# Tuning a minibinder against SdhE

A tyrosine sits on a helix of the FAD assembly factor SdhE from Candidatus Pelagibacteraceae, with a lysine and an arginine close by. This patch and the neighbouring loops form the site for a 94-residue minibinder.

Target sequence: MDSNRQNLINKIKYRAQYRGTKEMDLFVYKFVNEIVENLNLEELEDLNKLINLGDEELIKISESKDNQNLSKVIIKLREFKEKY

Starting binder: SNIPYENFTPEQKKKYKNIGEKQRKAARRYYKLSRMVRSGKASKKDVRYLMDKLEKFINKLIKMAEEDPAYEIPLEAAEMLRKRLKELRKKLNQ

Co-folded model of the target and the binder:
């Protein structure tokens, strides 16, 4: 349902924008804005869980080289981090 | 209440932005407190005082967000931060 999807996107953007440090606000907000329009509902739920982690855990995941159980959003996070 | 931002009145947009800025300030103070708890260098009395002040700030933010269904997303964000502060307080008391 389009309204449910848009509401989840809006929630994800808000939580990315108001994290508390300028560096993390900018990093996460740019990441989210690059990918949200290309994700289905299941992938958006994965993204929401990912960005609701604390900043320290999110950075750890973005720098990890562990190739087991990678979701699409984690792959995209690593790719975004490399070019950022 | 899933009211789209484009349907907000000018008053709602102004308050929504104000709530967002307060959320950012609260989050910054939370992470500062988190670092103080992790380091263990500051006195527990001082840390509890700052936690109490932040909790009051977050509670006021929650009340602001509760005034209008349009602010459901900000409300959820502020409530999550309050939960994180509660968990941090438990860690301090360990």
């Amino acid at each position: 349902m389009d309204s449910n999807r848009q509401n989840l996107i809006n929630k994800i953007k808000y939580r990315a924008q108001y994290r508390g440090t300028k560096e993390m606000d900018l990093f996460v907000y740019k990441f989210v804005n690059e990918i949200v329009e290309n994700l289905n509902l299941e992938e958006l739920e994965d993204l929401n869980k990912l960005i609701n982690l604390g900043d320290e855990e999110l950075i750890k995941i973005s720098e990890s080289k562990d190739n087991q159980n990678l979701s699409k959003v984690i792959i995209k996070l690593r790719e975004f981090k490399e070019k950022y | 209440s899933n009211i789209p931002y484009e349907n907000f009145t000018p008053e709602q947009k102004k308050k929504y932005k104000n709530i967002g800025e307060k959320q950012r300030k609260a989050a910054r103070r939370y992470y500062k407190l988190s670092r103080m708890v992790r380091s263990g260098k500051a006195s527990k009395k001082d840390v509890r005082y700052l936690m109490d002040k932040l909790e009051k700030f977050i509670n006021k933010l929650i009340k602001m967000a509760e005034e209008d269904p349009a602010y459901e997303i900000p409300l959820e964000a502020a409530e999550m931060l309050r939960k994180r502060l509660k968990e941090l307080r438990k860690k301090l008391n360990q």

The tyrosine is the target's Y14. Every structure and every shift in binding described here is computed, and none has been checked by experiment. Each step makes one mutation in the running best, which at first is the starting binder.

## A27K

What happens when alanine 27, in the binder's first helix, becomes lysine? Predicted affinity stays about level, and the mutation is set aside. The alanine only grazes target Y18, R19 and G20. Lysine rests against R19 but brings two positive charges together, and binder Q23 loses contact with target Y18, so gains and costs may cancel.

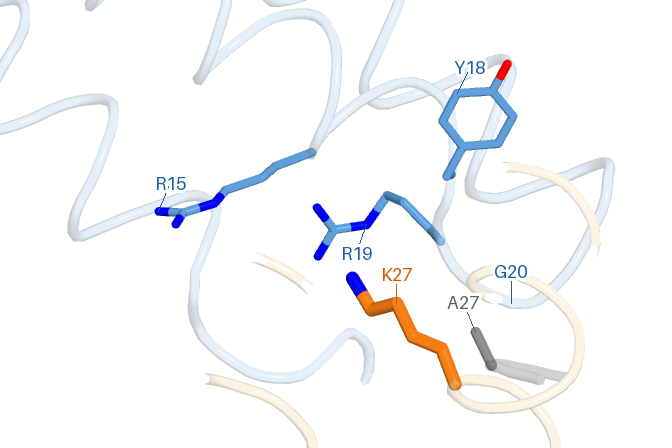
A27K near target R15, Y18, R19 and G20, with the old side chain gray, the new one orange and target residues blue. Throughout, dashed lines are the polar contacts of just the one model drawn; the description keeps to bonds found in a majority of the models.

## N2Y

How does tyrosine fare in place of the binder's loop residue N2? It is predicted to bind worse, so N2 stays. Asparagine lies against target N7, whereas the tyrosine cannot be placed reliably, leaving the cause unclear.

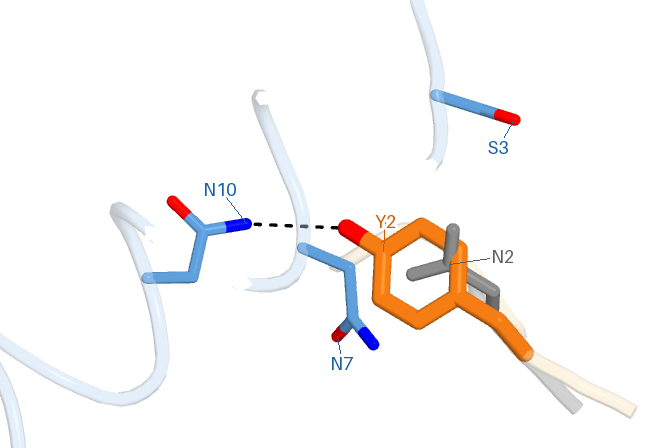
N2Y with target S3, N7 and N10.

## N2S

What about serine at the same position? Predicted binding hardly changes, and the running best stands. Serine only brushes target N7, which suggests that close packing there is dispensable.

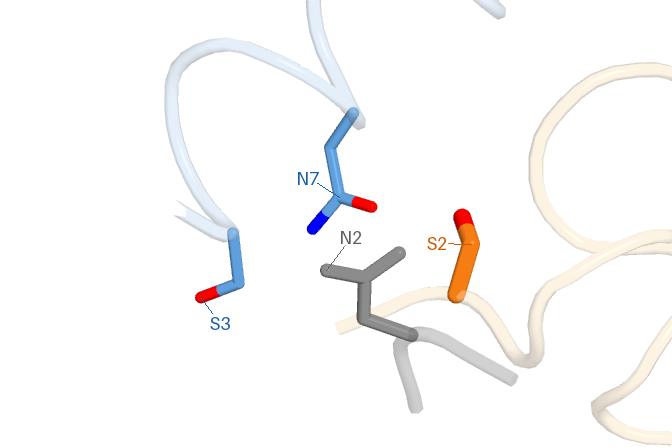
N2S beside target S3 and N7.

## R38W

Does it matter if R38, in the binder's first helix, becomes tryptophan? Predicted affinity is much the same, so arginine remains. Its salt bridge to target E56 disappears and tryptophan finds no lasting partner, implying that the bridge adds little.

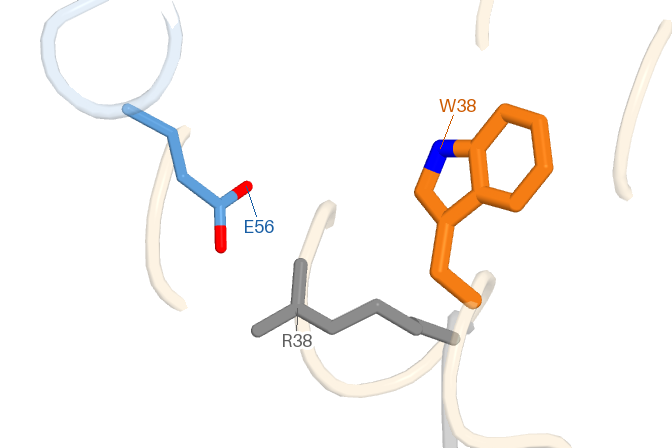
R38W with target E56.

## P74I

What does isoleucine do in place of P74, in the binder's third helix? Predicted affinity decreases sharply, and proline is kept. Proline sits against target Y14, while the variant's placement is uncertain. A branched side chain may fit poorly beside that ring.

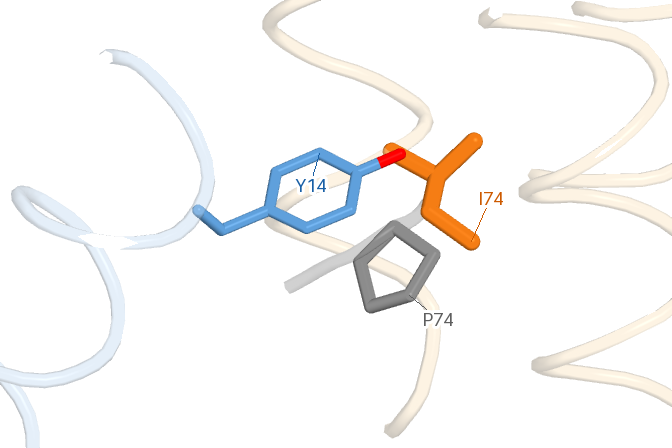
P74I beside target Y14.

## R84D

And if R84, further along that helix, becomes aspartate? The design is predicted to bind far worse and is dropped. Arginine donates a hydrogen bond to the backbone of target N52. Aspartate cannot act as that donor, a plausible cause, though its own contacts are unresolved.

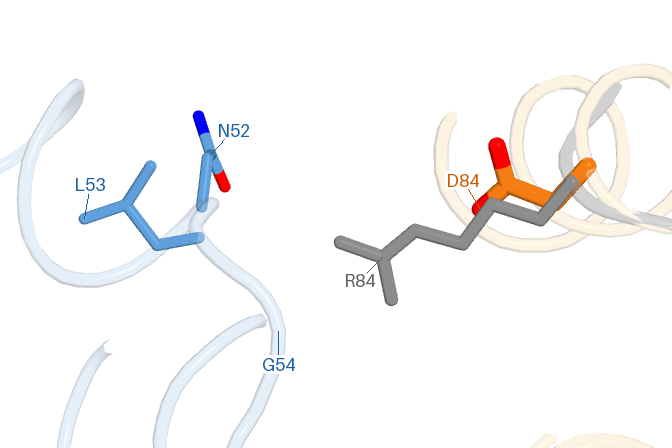
R84D, with the variant laid onto the earlier design's pose, near target N52, L53 and G54.

## Y16A

What follows from replacing Y16, in the binder's first helix, with alanine? Predicted affinity decreases, so tyrosine stays. Its ring leans on target Y14. The variant has no dependable geometry, but a methyl group is probably too short to supply that contact.

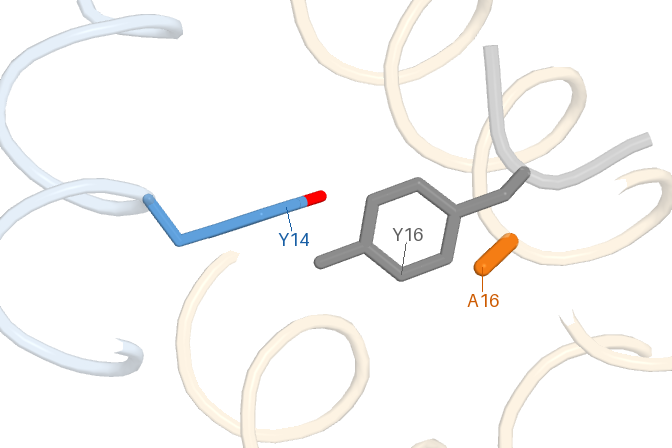
Y16A with target Y14.

## I73V

How does valine compare with I73 in the binder's third helix? It is predicted to bind worse and is not kept. Isoleucine nestles against target N10, K11 and Y14. Valine's position is uncertain, but one carbon fewer may leave this patch underfilled.

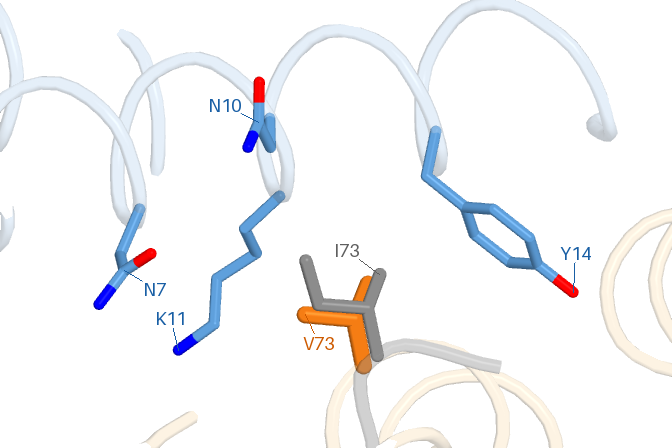
I73V among target N7, N10, K11 and Y14.

## R24M

What if methionine replaces R24 in the binder's first helix? Predicted affinity holds roughly steady, and R24 remains. Arginine hydrogen-bonds to the backbone of target Q17, touches Y18 and G20, and forms a salt bridge with D25. Methionine keeps only the Y18 contact, while binder Y31 gains one with target T21. This packing may offset the lost polar bonds.

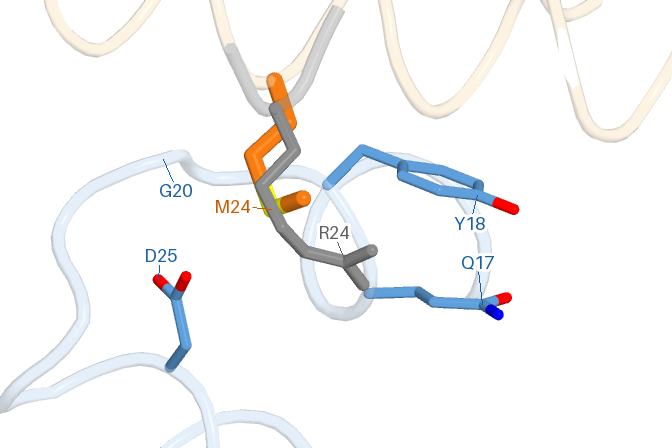
R24M with target Q17, Y18, G20 and D25.

## E21N

Does changing the binder's nearby E21 to asparagine make a difference? Predicted binding is essentially unchanged, so glutamate stays. Both side chains merely skim target Y18, as expected at an interface's edge.

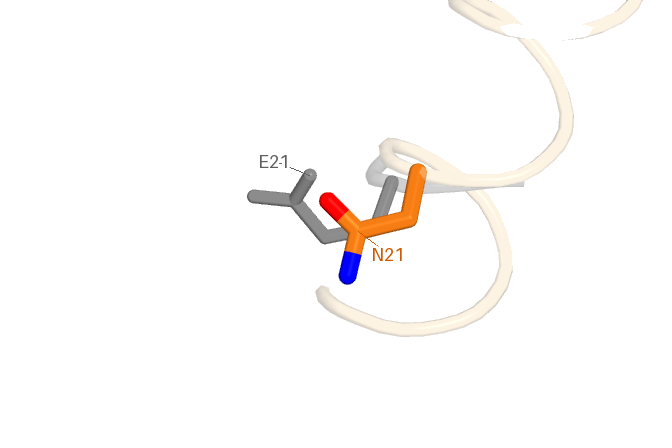
E21N, with no target residue close enough to be drawn.

## R38E

What does reversing the binder's charge with R38E do? The design is predicted to bind about as well, and the running best stands. Glutamate loses the bridge to target E56 and makes no stable contact, again suggesting that this pairing matters little.

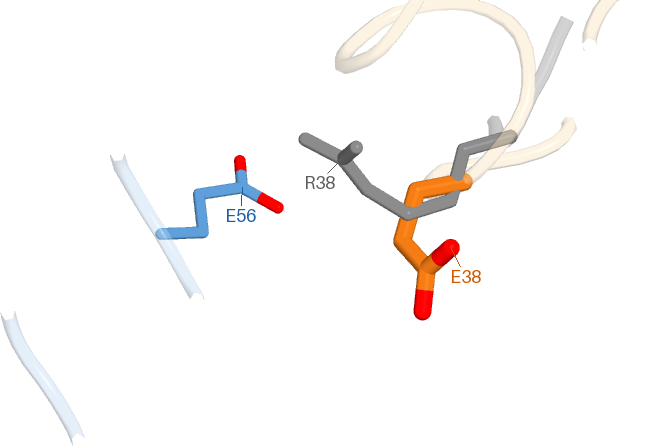
R38E with target E56.

## R24H

How does histidine serve at binder position 24? Predicted affinity decreases, and arginine is retained. Histidine cannot be located with confidence. Its short, rigid side chain may neither reach target Q17 and D25 like arginine nor settle against Y18 like methionine.

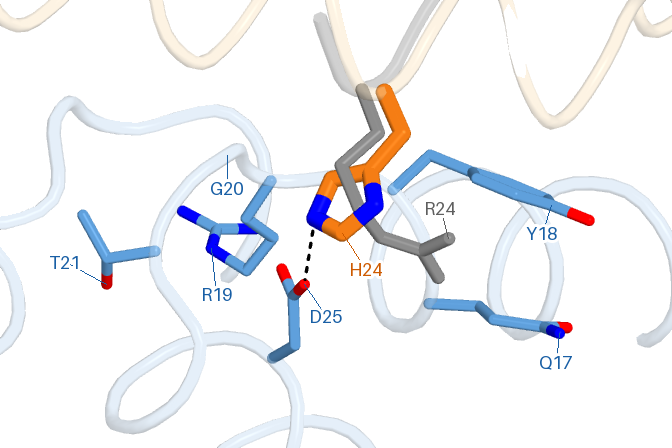
R24H near target Q17, Y18, R19, G20, T21 and D25.

## I73D

What happens with aspartate at binder position 73? The variant is predicted to bind worse, so isoleucine stays. No clear arrangement emerges to replace the packing against target N10, K11 and Y14. Taken with valine, this suggests that nonpolar bulk matters more here than a charge complementary to K11.

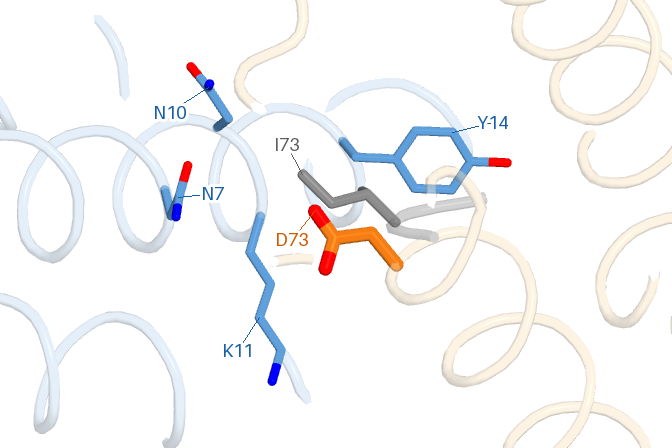
I73D among target N7, N10, K11 and Y14.

## M80D

And aspartate in place of M80, in the binder's third helix? Predicted affinity increases, and M80D enters the running best. Methionine touches target R15 and N52. Aspartate keeps the R15 contact, while binder Y31 gains a hydrogen bond to the N52 backbone. A negative charge probably suits R15, although no salt bridge appears at this step.

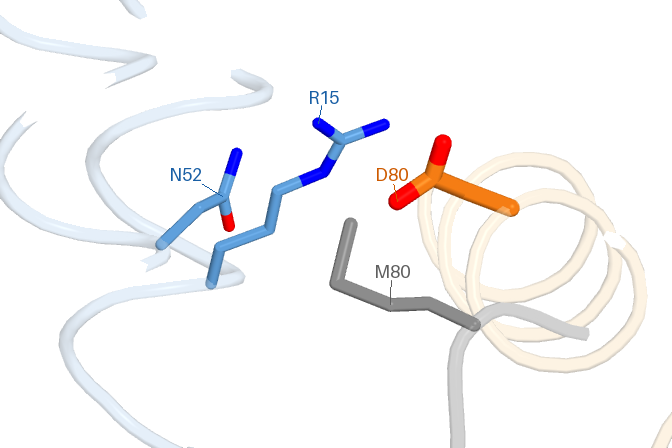
M80D with target R15 and N52.

## A27N

What does asparagine do in place of the binder's A27? The design is predicted to bind better, so A27N is carried forward with M80D. Alanine by now rests on target R19. Asparagine preserves that contact and hydrogen-bonds to the backbone of target Y18 and R19. Loops often leave backbone groups free for an amide, and these bonds seem to outweigh the loss of binder Y31's bond to target N52.

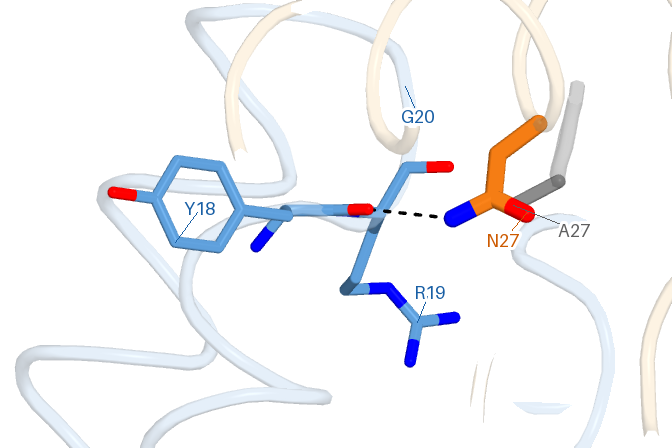
A27N beside target Y18, R19 and G20.

## N27K

How does lysine compare with this asparagine? Predicted affinity decreases steeply, and N27 stays. Lysine still touches target R19, but it gives up the backbone bonds and puts like charges together, while binder R24 loses contact with target G20. Lysine roughly matches alanine in the earlier step, probably because alanine has no such bonds to lose.

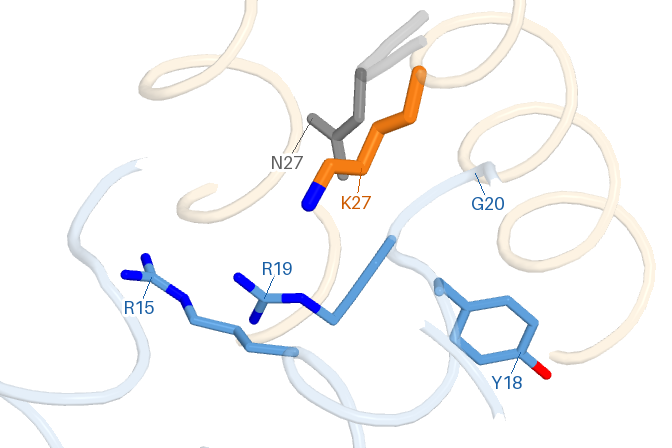
N27K near target R15, Y18, R19 and G20.

## Y31W

What if Y31, in the binder's first helix, becomes tryptophan? Predicted affinity increases greatly, and Y31W joins the running best. Tyrosine lies against target G54, whereas the broader indole covers both L53 and G54. Elsewhere, binder D80 gains a salt bridge with target R15, and binder N27 loses its bond to the target's R19 backbone. The wider packing and the new bridge may both contribute.

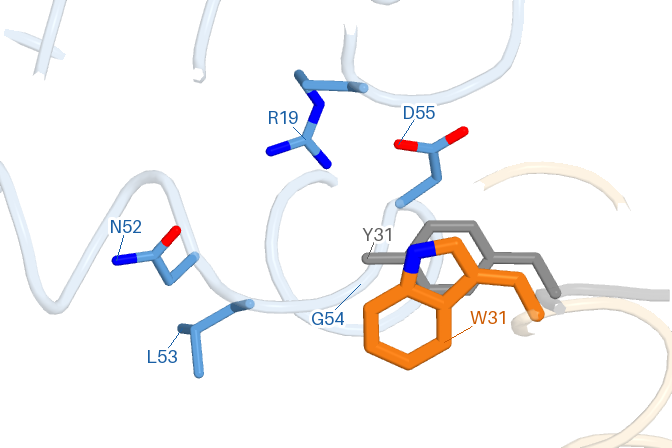
Y31W with target R19, N52, L53, G54 and D55.

## P74N

How does asparagine fare in place of the binder's P74? Predicted affinity barely moves, so proline remains. Asparagine stays against target Y14 and adds a hydrogen bond to it, and binder D80 gains packing with target R15. However, binder Q23 and I73 lose their contacts with target Y18 and K11, respectively, which may even the balance.

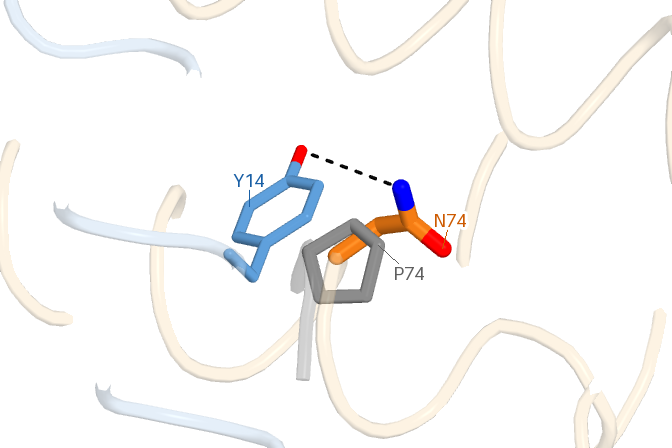
P74N beside target Y14.

## The resulting design

The overall best carries M80D, A27N and Y31W, and it is predicted to bind far better than the start, with a confidently modelled interface.

Final binder: SNIPYENFTPEQKKKYKNIGEKQRKANRRYWKLSRMVRSGKASKKDVRYLMDKLEKFINKLIKMAEEDPAYEIPLEAAEDLRKRLKELRKKLNQ

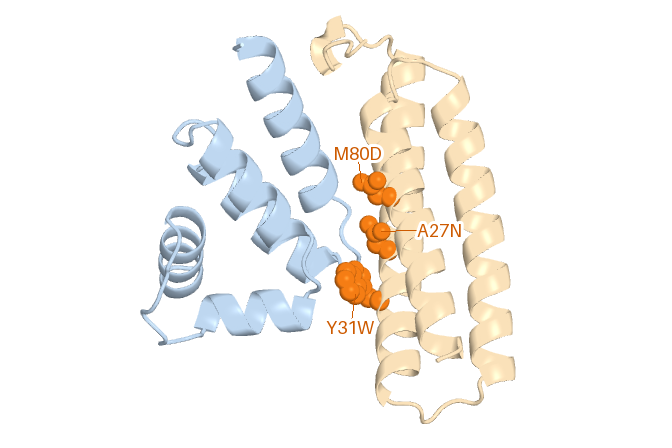
The whole final complex, with the target pale blue, the binder pale orange and the side chains that differ from the start as orange spheres.

## What SdhE wants from a binder

The predictions favor close packing around target Y14, supplied by binder Y16, I73, P74 and A77. They prefer the aromatic ring to alanine at 16, and isoleucine to valine or aspartate at 73. Position 74 accepts proline or asparagine, but isoleucine is strongly disfavored.

Along the target's Y18 to G20 loop, they favor a neutral amide at binder position 27 that can bond to the backbone, rather than a lysine beside target R19. Binder position 24 suits a long, flexible side chain, arginine or methionine, over histidine.

Across the rest of the site, the favored binder has a broad aromatic at 31 against target L53 and G54, and an acidic residue at 80 facing target R15. It keeps arginine, and avoids aspartate, at 84 beside the backbone of target N52. Binder positions 21 and 38 appear indifferent to the mutations tried, while position 2 tolerates serine but loses predicted affinity with tyrosine.